Biochemist: The target is the Staphylococcus protein VraC.

Target sequence: MERYLKDGHEVREVIFNDKEVDIYNQLFGDELTNTVPPLMCAKLWPEFTLFQEFTENEILLKETEVTQIQPLSVNEYYLAHMYIVGCKKVRQYMKYIVKLEINKNKYKCISITQTFLECI

Starting minibinder sequence: QAIPEQGTGRYPPQYSPSLSNARDQDVMLAYAILLTKQARENGPGEEVSDEEFLARQARNPAGRRRVEEEHRRLLEEIRRLQ

A model of the two together, with the target as the first chain:
């Protein structure tokens, strides 16, 4: 398995099926919709090879930043681009700043940046 | 144009569950739901330093346990609804 520490970039085709979006909306008592809630994109990071190498150490989510430019539609394929924007050791922790850009063709739809702290 | 109240913004959770099983899709869906619940309850927030965030996790284990329990409860509900 290849490791992407600097300038890491992985692209995957992703889809949010209507069943998982319905479950999401149902748990909030929201109306069922054909659009994907933006923060639901936070579930995608483990699908990428970079995160499959995470160790047995405790990993905490410190922050999520989201920008929605266009809504995602259920049952539609998108290209998800993952970038490691920062990776550094801070005393007893590794800090990862990961950006996920979800596009339809060449148009940006959602950008999500997550900061993880791995306790080492 | 961004849609501010529907997800656009910065969301630093007060407490994070430990994320140890990244391969389980239900675990990660439960996590995304937990994140959304915290975002709805707290709204967008300001940046928090790493040191302050980590100190908060260490200083209040009951807060950590509540978030861990909520994550587990969401996972159970997702599996029942499938």
């Amino acid at each position: 398995m290849e490791r992407y520490l600097k300038d890491g970039h992985e692209v995957r085709e992703v889809i949010f099926n209507d069943k998982e979006v319905d479950i999401y909306n149902q748990l909030f008592g929201d109306e069922l919709t054909n659009t994907v809630p933006p923060l639901m994109c936070a579930k995608l990071w483990p699908e990428f090879t970079l995160f499959q190498e995470f160790t047995e150490n405790e990993i905490l989510l410190k922050e999520t930043e989201v920008t929605q430019i266009q809504p995602l539609s259920v049952n539609e394929y998108y290209l998800a681009h993952m970038y490691i924007v920062g990776c550094k050791k801070v005393r007893q922790y590794m800090k990862y700043i990961v950006k996920l850009e979800i596009n339809k063709n060449k148009y940006k739809c959602i950008s999500i940046t997550q900061t993880f702290l791995e306790c080492i | 144009q961004a849609i501010p109240e529907q997800g656009t913004g910065r969301y630093p959770p007060q407490y994070s569950p430990s994320l140890s099983n990244a391969r389980d899709q239900d675990v990660m869906l439960a996590y995304a739901i937990l994140l959304t619940k915290q975002a709805r309850e707290n709204g967008p927030g300001e940046e928090v330093s790493d040191e302050e965030f980590l100190a908060r996790q260490a200083r209040n284990p009951a807060g950590r346990r509540r978030v861990e329990e909520e994550h587990r409860r969401l996972l159970e509900e997702i599996r029942r609804l499938q």

All structures and binding effects here are computed predictions, not measurements.

How would you classify the effect of the binder mutations M28A+I33A on affinity: enhancing, neutral or detrimental?

Structural biologist: Enhancing, as predicted. Both sit in the binder's first helix. Position 28 gives up target W45 but keeps K43 and P46, while position 33 gives up target L27 but keeps Y24 and F28. Binder L29 and the backbone of A32 now reach target Y24. Smaller side chains may let the helix settle better, though neither mutation can be credited alone. This variant becomes the reference.

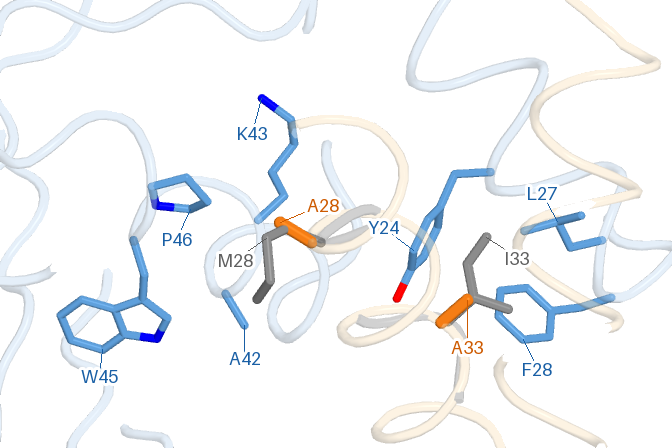
M28A+I33A near target Y24, F28, K43, W45 and P46, with old side chains gray, new ones orange and target residues blue. Each close-up shows one of several predicted models, with close polar atoms joined by dashes; the description keeps to bonds found in a majority of the models.

Biochemist: Does E5S+T36E give better affinity than the reference has?

Structural biologist: No, about equal predicted affinity. In the binder's opening loop, S5 makes a backbone hydrogen bond to target Q68. In the first helix, E36 preserves threonine's hydrogen bond to target Y24 and also packs against that ring, which binder L29 leaves. These changes may offset each other, and neither mutation is kept.

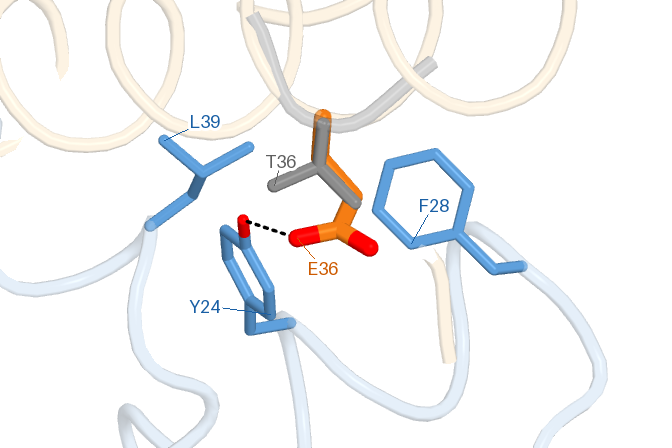
T36E with target Y24, F28 and L39.

Biochemist: Would F53A+I78A be a step backward?

Structural biologist: Yes, modelled binding worsens. F53, in the binder's second helix, lies against target L60, L61, K62 and L117, and I78, in the third, against target L27. Alanines hardly reach either patch, and binder S16 loses its hydrogen bond to the target L61 backbone. Lost hydrophobic packing is the likely cost, though I can't divide it between the mutations. The reference stands.

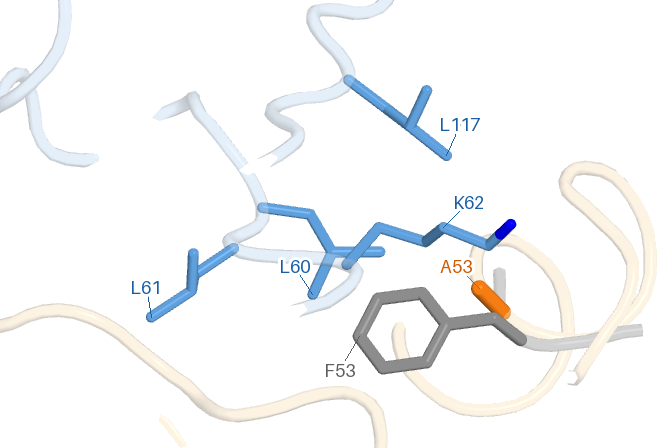
F53A with target L60, L61, K62 and L117.

Biochemist: Is P13I+T36S enhancing, neutral or detrimental?

Structural biologist: Neutral, by prediction. Unlike proline, isoleucine has a backbone NH, and binder loop residue I13 forms a backbone hydrogen bond with target K62 while touching L61. Binder S36 retains a hydroxyl and the bond to target Y24, but binder A32 loses its own bond there. The pair is set aside.

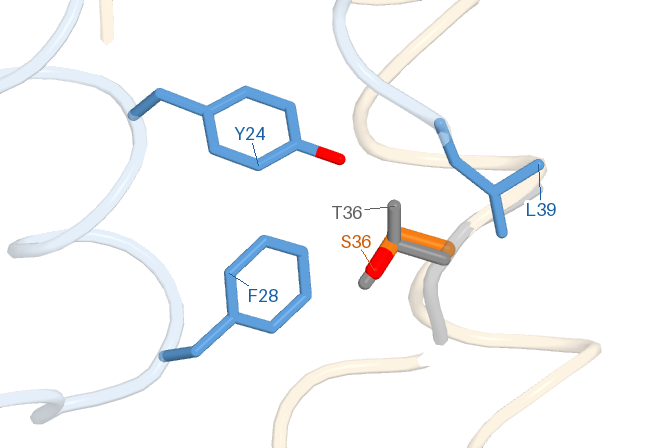
T36S with target Y24, F28 and L39.

Biochemist: Does S16Q+Y31Q improve on the reference's affinity?

Structural biologist: No, computed affinity is about the same. Binder loop residue 16 loses target L60 and the hydrogen bond to the L61 backbone, and Q31 in the first helix only grazes target L61, where tyrosine rested. Binder L35 gains target L39 and T64, which may compensate. The reference is unchanged.

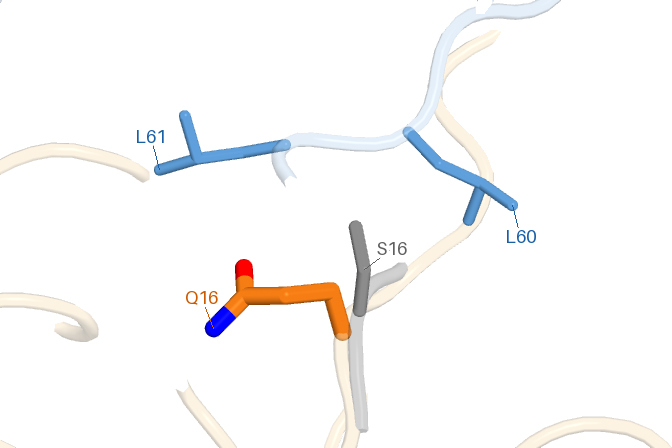
S16Q with target L60 and L61.

Biochemist: Would K37L set the binder back?

Structural biologist: No, the prediction is more like standing still. Lysine and leucine at this first-helix position both lean on target F28, suggesting that the ring needs only some hydrocarbon nearby and the charge matters little. The binder keeps K37.

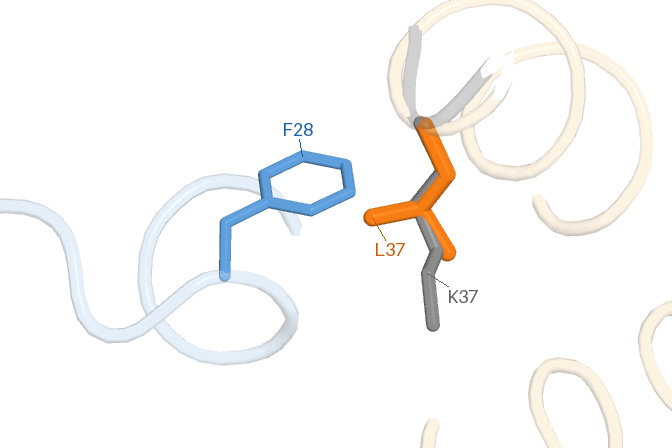
K37L with target F28.

Biochemist: How would you classify E51W?

Structural biologist: Neutral for predicted affinity. E51, in the binder's second helix, hydrogen-bonds to target Y93, whereas tryptophan finds no lasting partner. That bond seems dispensable, and a large ring offers little without a surface to rest on. The mutation is dropped.

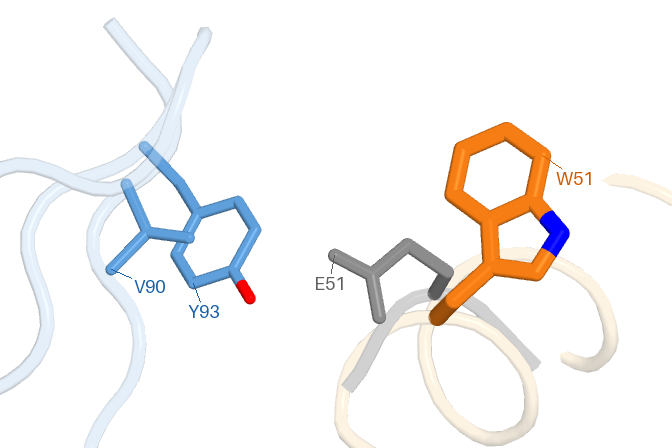
E51W with target V90 and Y93.

Biochemist: Does T36R bind better than the reference?

Structural biologist: No, it is expected to bind about equally. Arginine trades the hydrogen bond to target Y24 for one to N25, forms a salt bridge with D30, and lies along Y24, F28 and P37. Elsewhere, binder S18 and L19 lose their hydrogen bonds to target E58 and I59, so local gains may be paid for at a distance. The binder keeps T36.

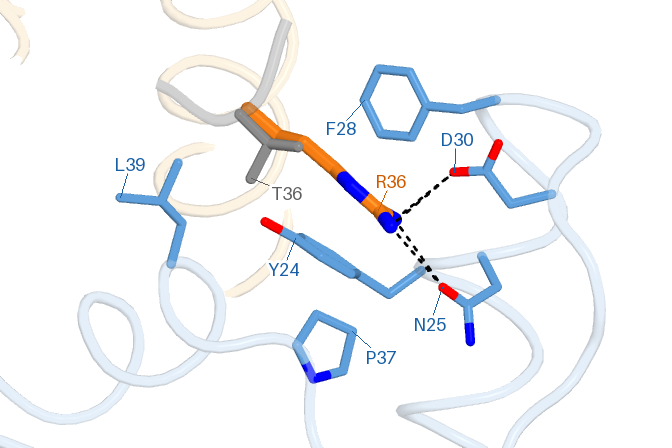
T36R with target Y24, N25, F28, D30 and P37.

Biochemist: Would P12F be a step backward?

Structural biologist: No, a predicted step forward. Just past the binder's strand, proline only brushes target K62 and E63, while phenylalanine packs against E63. Binder T8 gains target P38 and V66, although binder R10 loses its salt bridge to target E65. The ring plausibly covers the hydrocarbon part of E63, and removing proline may let the strand adjust. P12F joins the reference.

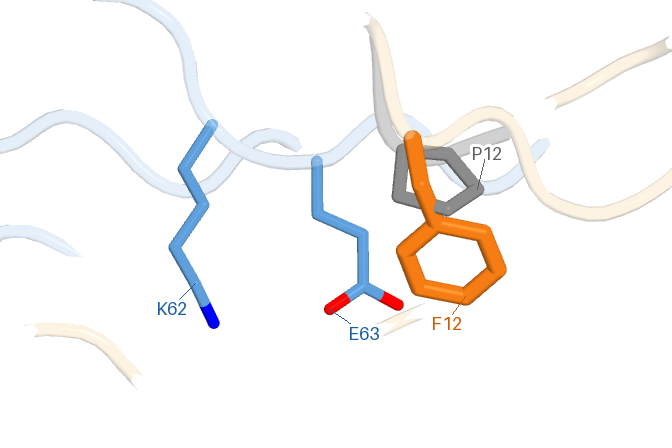
P12F with target K62 and E63.

Biochemist: Is S20G enhancing, neutral or detrimental?

Structural biologist: Neutral in the predictions. This binder loop serine rests on target E58, whereas glycine merely skims T55, N57, E58 and I59. Other contacts hold steady, so the side chain appears to contribute little. The reference retains serine.

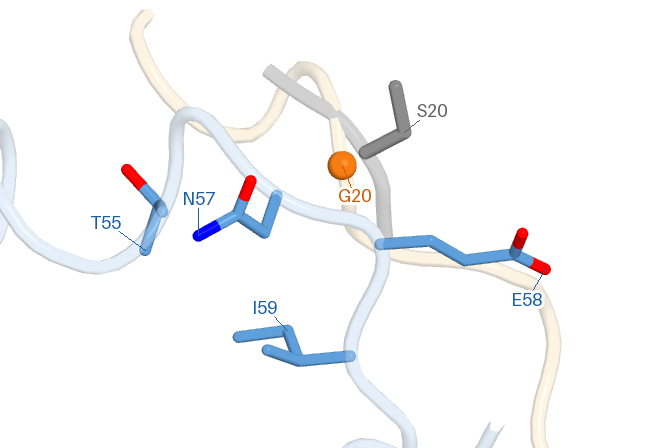
S20G with target T55, N57, E58 and I59.

Biochemist: Does I3L+A22I give better affinity than the reference?

Structural biologist: No, modelled affinity is about equal. Both are binder loop positions. L3 reaches target P38 and V66, where isoleucine had no stable contact, but binder T8 leaves those same residues, which looks like a simple exchange. Binder residue 22 meets target F51 as either alanine or isoleucine. Neither mutation is carried forward.

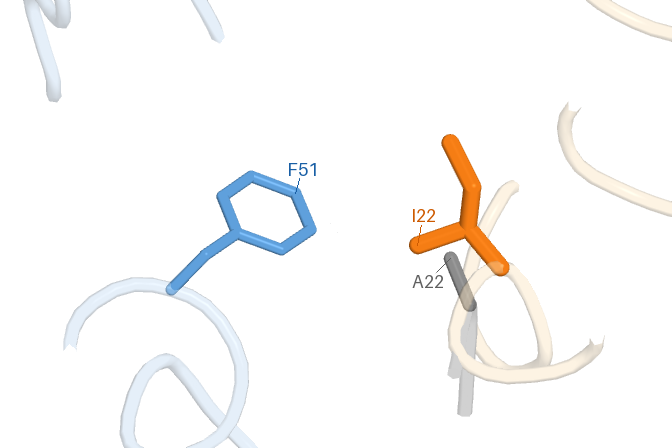
A22I with target F51.

Biochemist: Would I3V+L81S lose ground?

Structural biologist: No, predicted binding stays level. Binder position 3 has no persistent contact before or after. Near the end of the third helix, S81 still touches target I23, so leucine's bulk seems unnecessary there. Binder D50 shifts from target Y93 to V90. The reference holds.

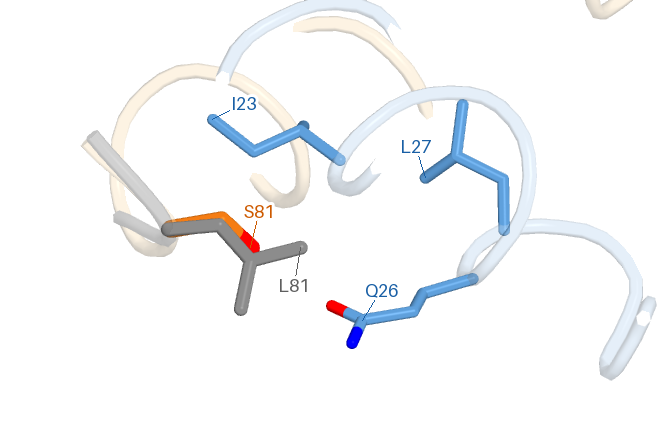
L81S with target I23, Q26 and L27.

Biochemist: How would you classify R40H+F53E?

Structural biologist: Detrimental, and the predicted loss is large. R40, in the binder's first helix, lies on target F28 and forms a salt bridge with D30, and histidine does neither. Binder E53 still meets target K62 and L117 but loses L60, and a carboxylate probably suits that leucine-rich patch poorly. Either mutation could dominate, although this again pairs losing F53 with weaker modelled binding. Both are rejected.

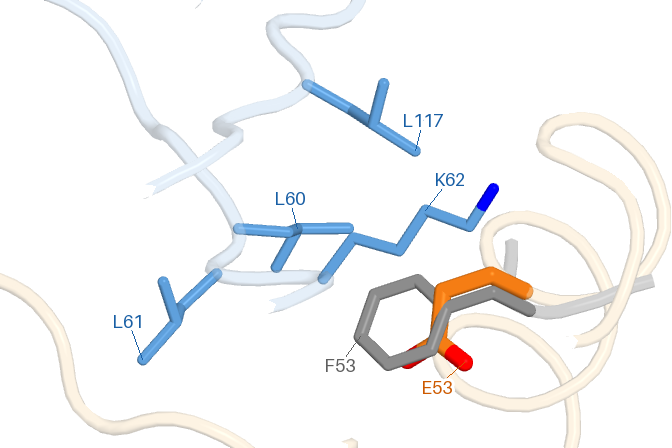
F53E with target L60, L61, K62 and L117.

Biochemist: Does G9N+Q25L beat the reference on affinity?

Structural biologist: No, they are predicted to be about even. Binder strand residue 9 pairs with target V66 through the backbone, which asparagine can do as well as glycine. In the first helix, L25 loses glutamine's hydrogen bonds to target K43 and E47 but still rests on P46 and E47. Such bonds may be worth little where water competes. Neither mutation is kept.

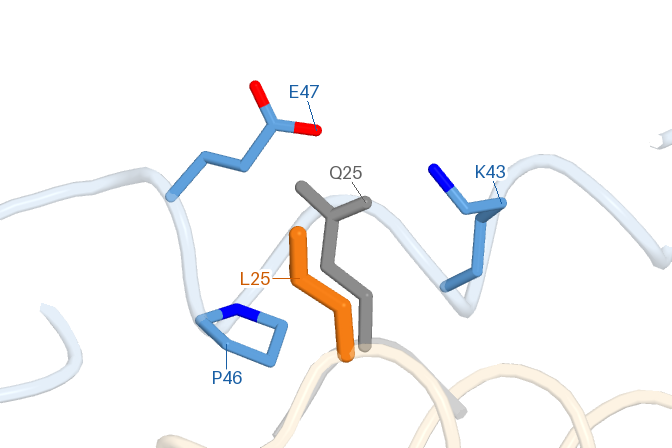
Q25L with target K43, P46 and E47.

Biochemist: Would R23P+Y31Q be a step backward?

Structural biologist: No, a step forward in computed binding. Binder loop residue 23 moves from target Q52 to W45 and P46, a natural surface for proline's ring. Binder residue 31 exchanges packing against target L61 for a hydrogen bond to W45, and the opening loop gains hydrogen bonds to target Q68 and I69. Y31Q makes no W45 bond when paired with S16Q, so proline may help position it, but neither is tested alone. Both enter the reference.

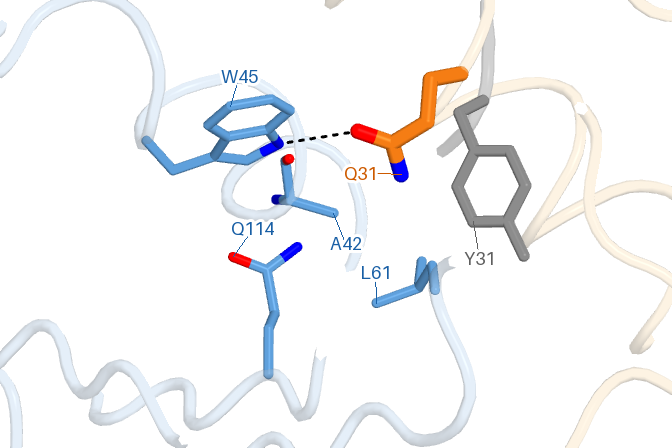
Y31Q with target A42, W45, L61 and Q114.

Biochemist: Is E5L+K37V enhancing, neutral or detrimental?

Structural biologist: Neutral, as modelled. Binder residue 5 bonds to target Q68 through its backbone, so leucine preserves the contact. Binder V37 packs against target F28, which lysine only skims in this reference, but as with K37L, a nonpolar side chain brings no evident benefit. The reference stays.

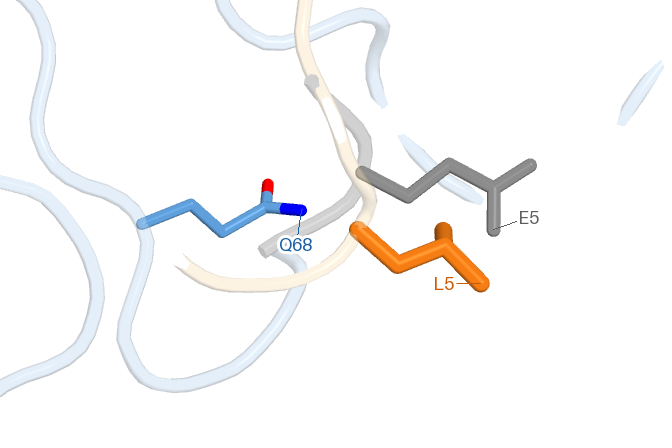
E5L with target Q68.

Biochemist: Which variant ranks best overall?

Structural biologist: The one carrying P12F+R23P+M28A+Y31Q+I33A. It is predicted to bind far better than the start, and its interface is modelled with confidence.

Its sequence is: QAIPEQGTGRYFPQYSPSLSNAPDQDVALAQAALLTKQARENGPGEEVSDEEFLARQARNPAGRRRVEEEHRRLLEEIRRLQ

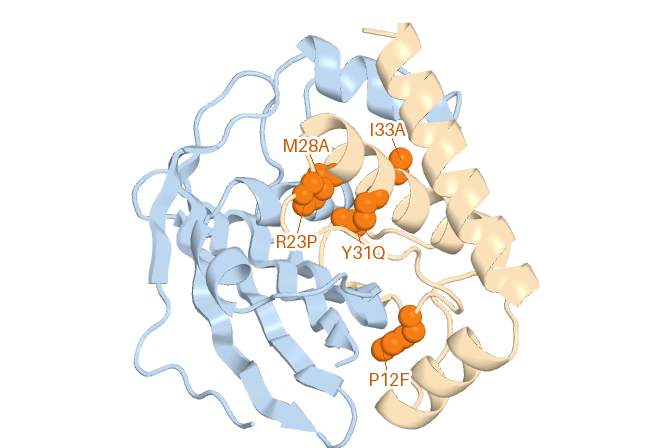
The whole final complex, with the target pale blue, the binder pale orange and side chains that differ from the start as orange spheres.

Biochemist: What does this target want from a binder?

Structural biologist: The predictions favor backbone pairing along the target's strand, with binder G7, G9 and Y11 bonded to target Q68, V66 and T64. Beside that pairing they prefer phenylalanine to proline at binder position 12, the only gain traced to a single mutation.

On the target's helical face, they favor small side chains at binder positions 28 and 33, taken together, with L29, A32 and L35 supplying nonpolar packing. Around target W45, they favor binder P23 combined with a hydrogen-bonding Q31.

They also favor keeping the likely anchors: aromatic binder F53 against target L60, K62 and L117, long, positive binder R40 at target F28 and D30, and hydrophobic binder I78 at target L27. The evidence for each comes from paired mutations. Acidic binder D50 bridges target K62 and K95, though no variant tests it.

The changes to avoid are those that strip these anchors, especially ones that shrink or charge binder position 53. Binder positions 3, 5, 36 and 37 tolerate several side chains, and adding contacts there does not by itself promise better predicted binding.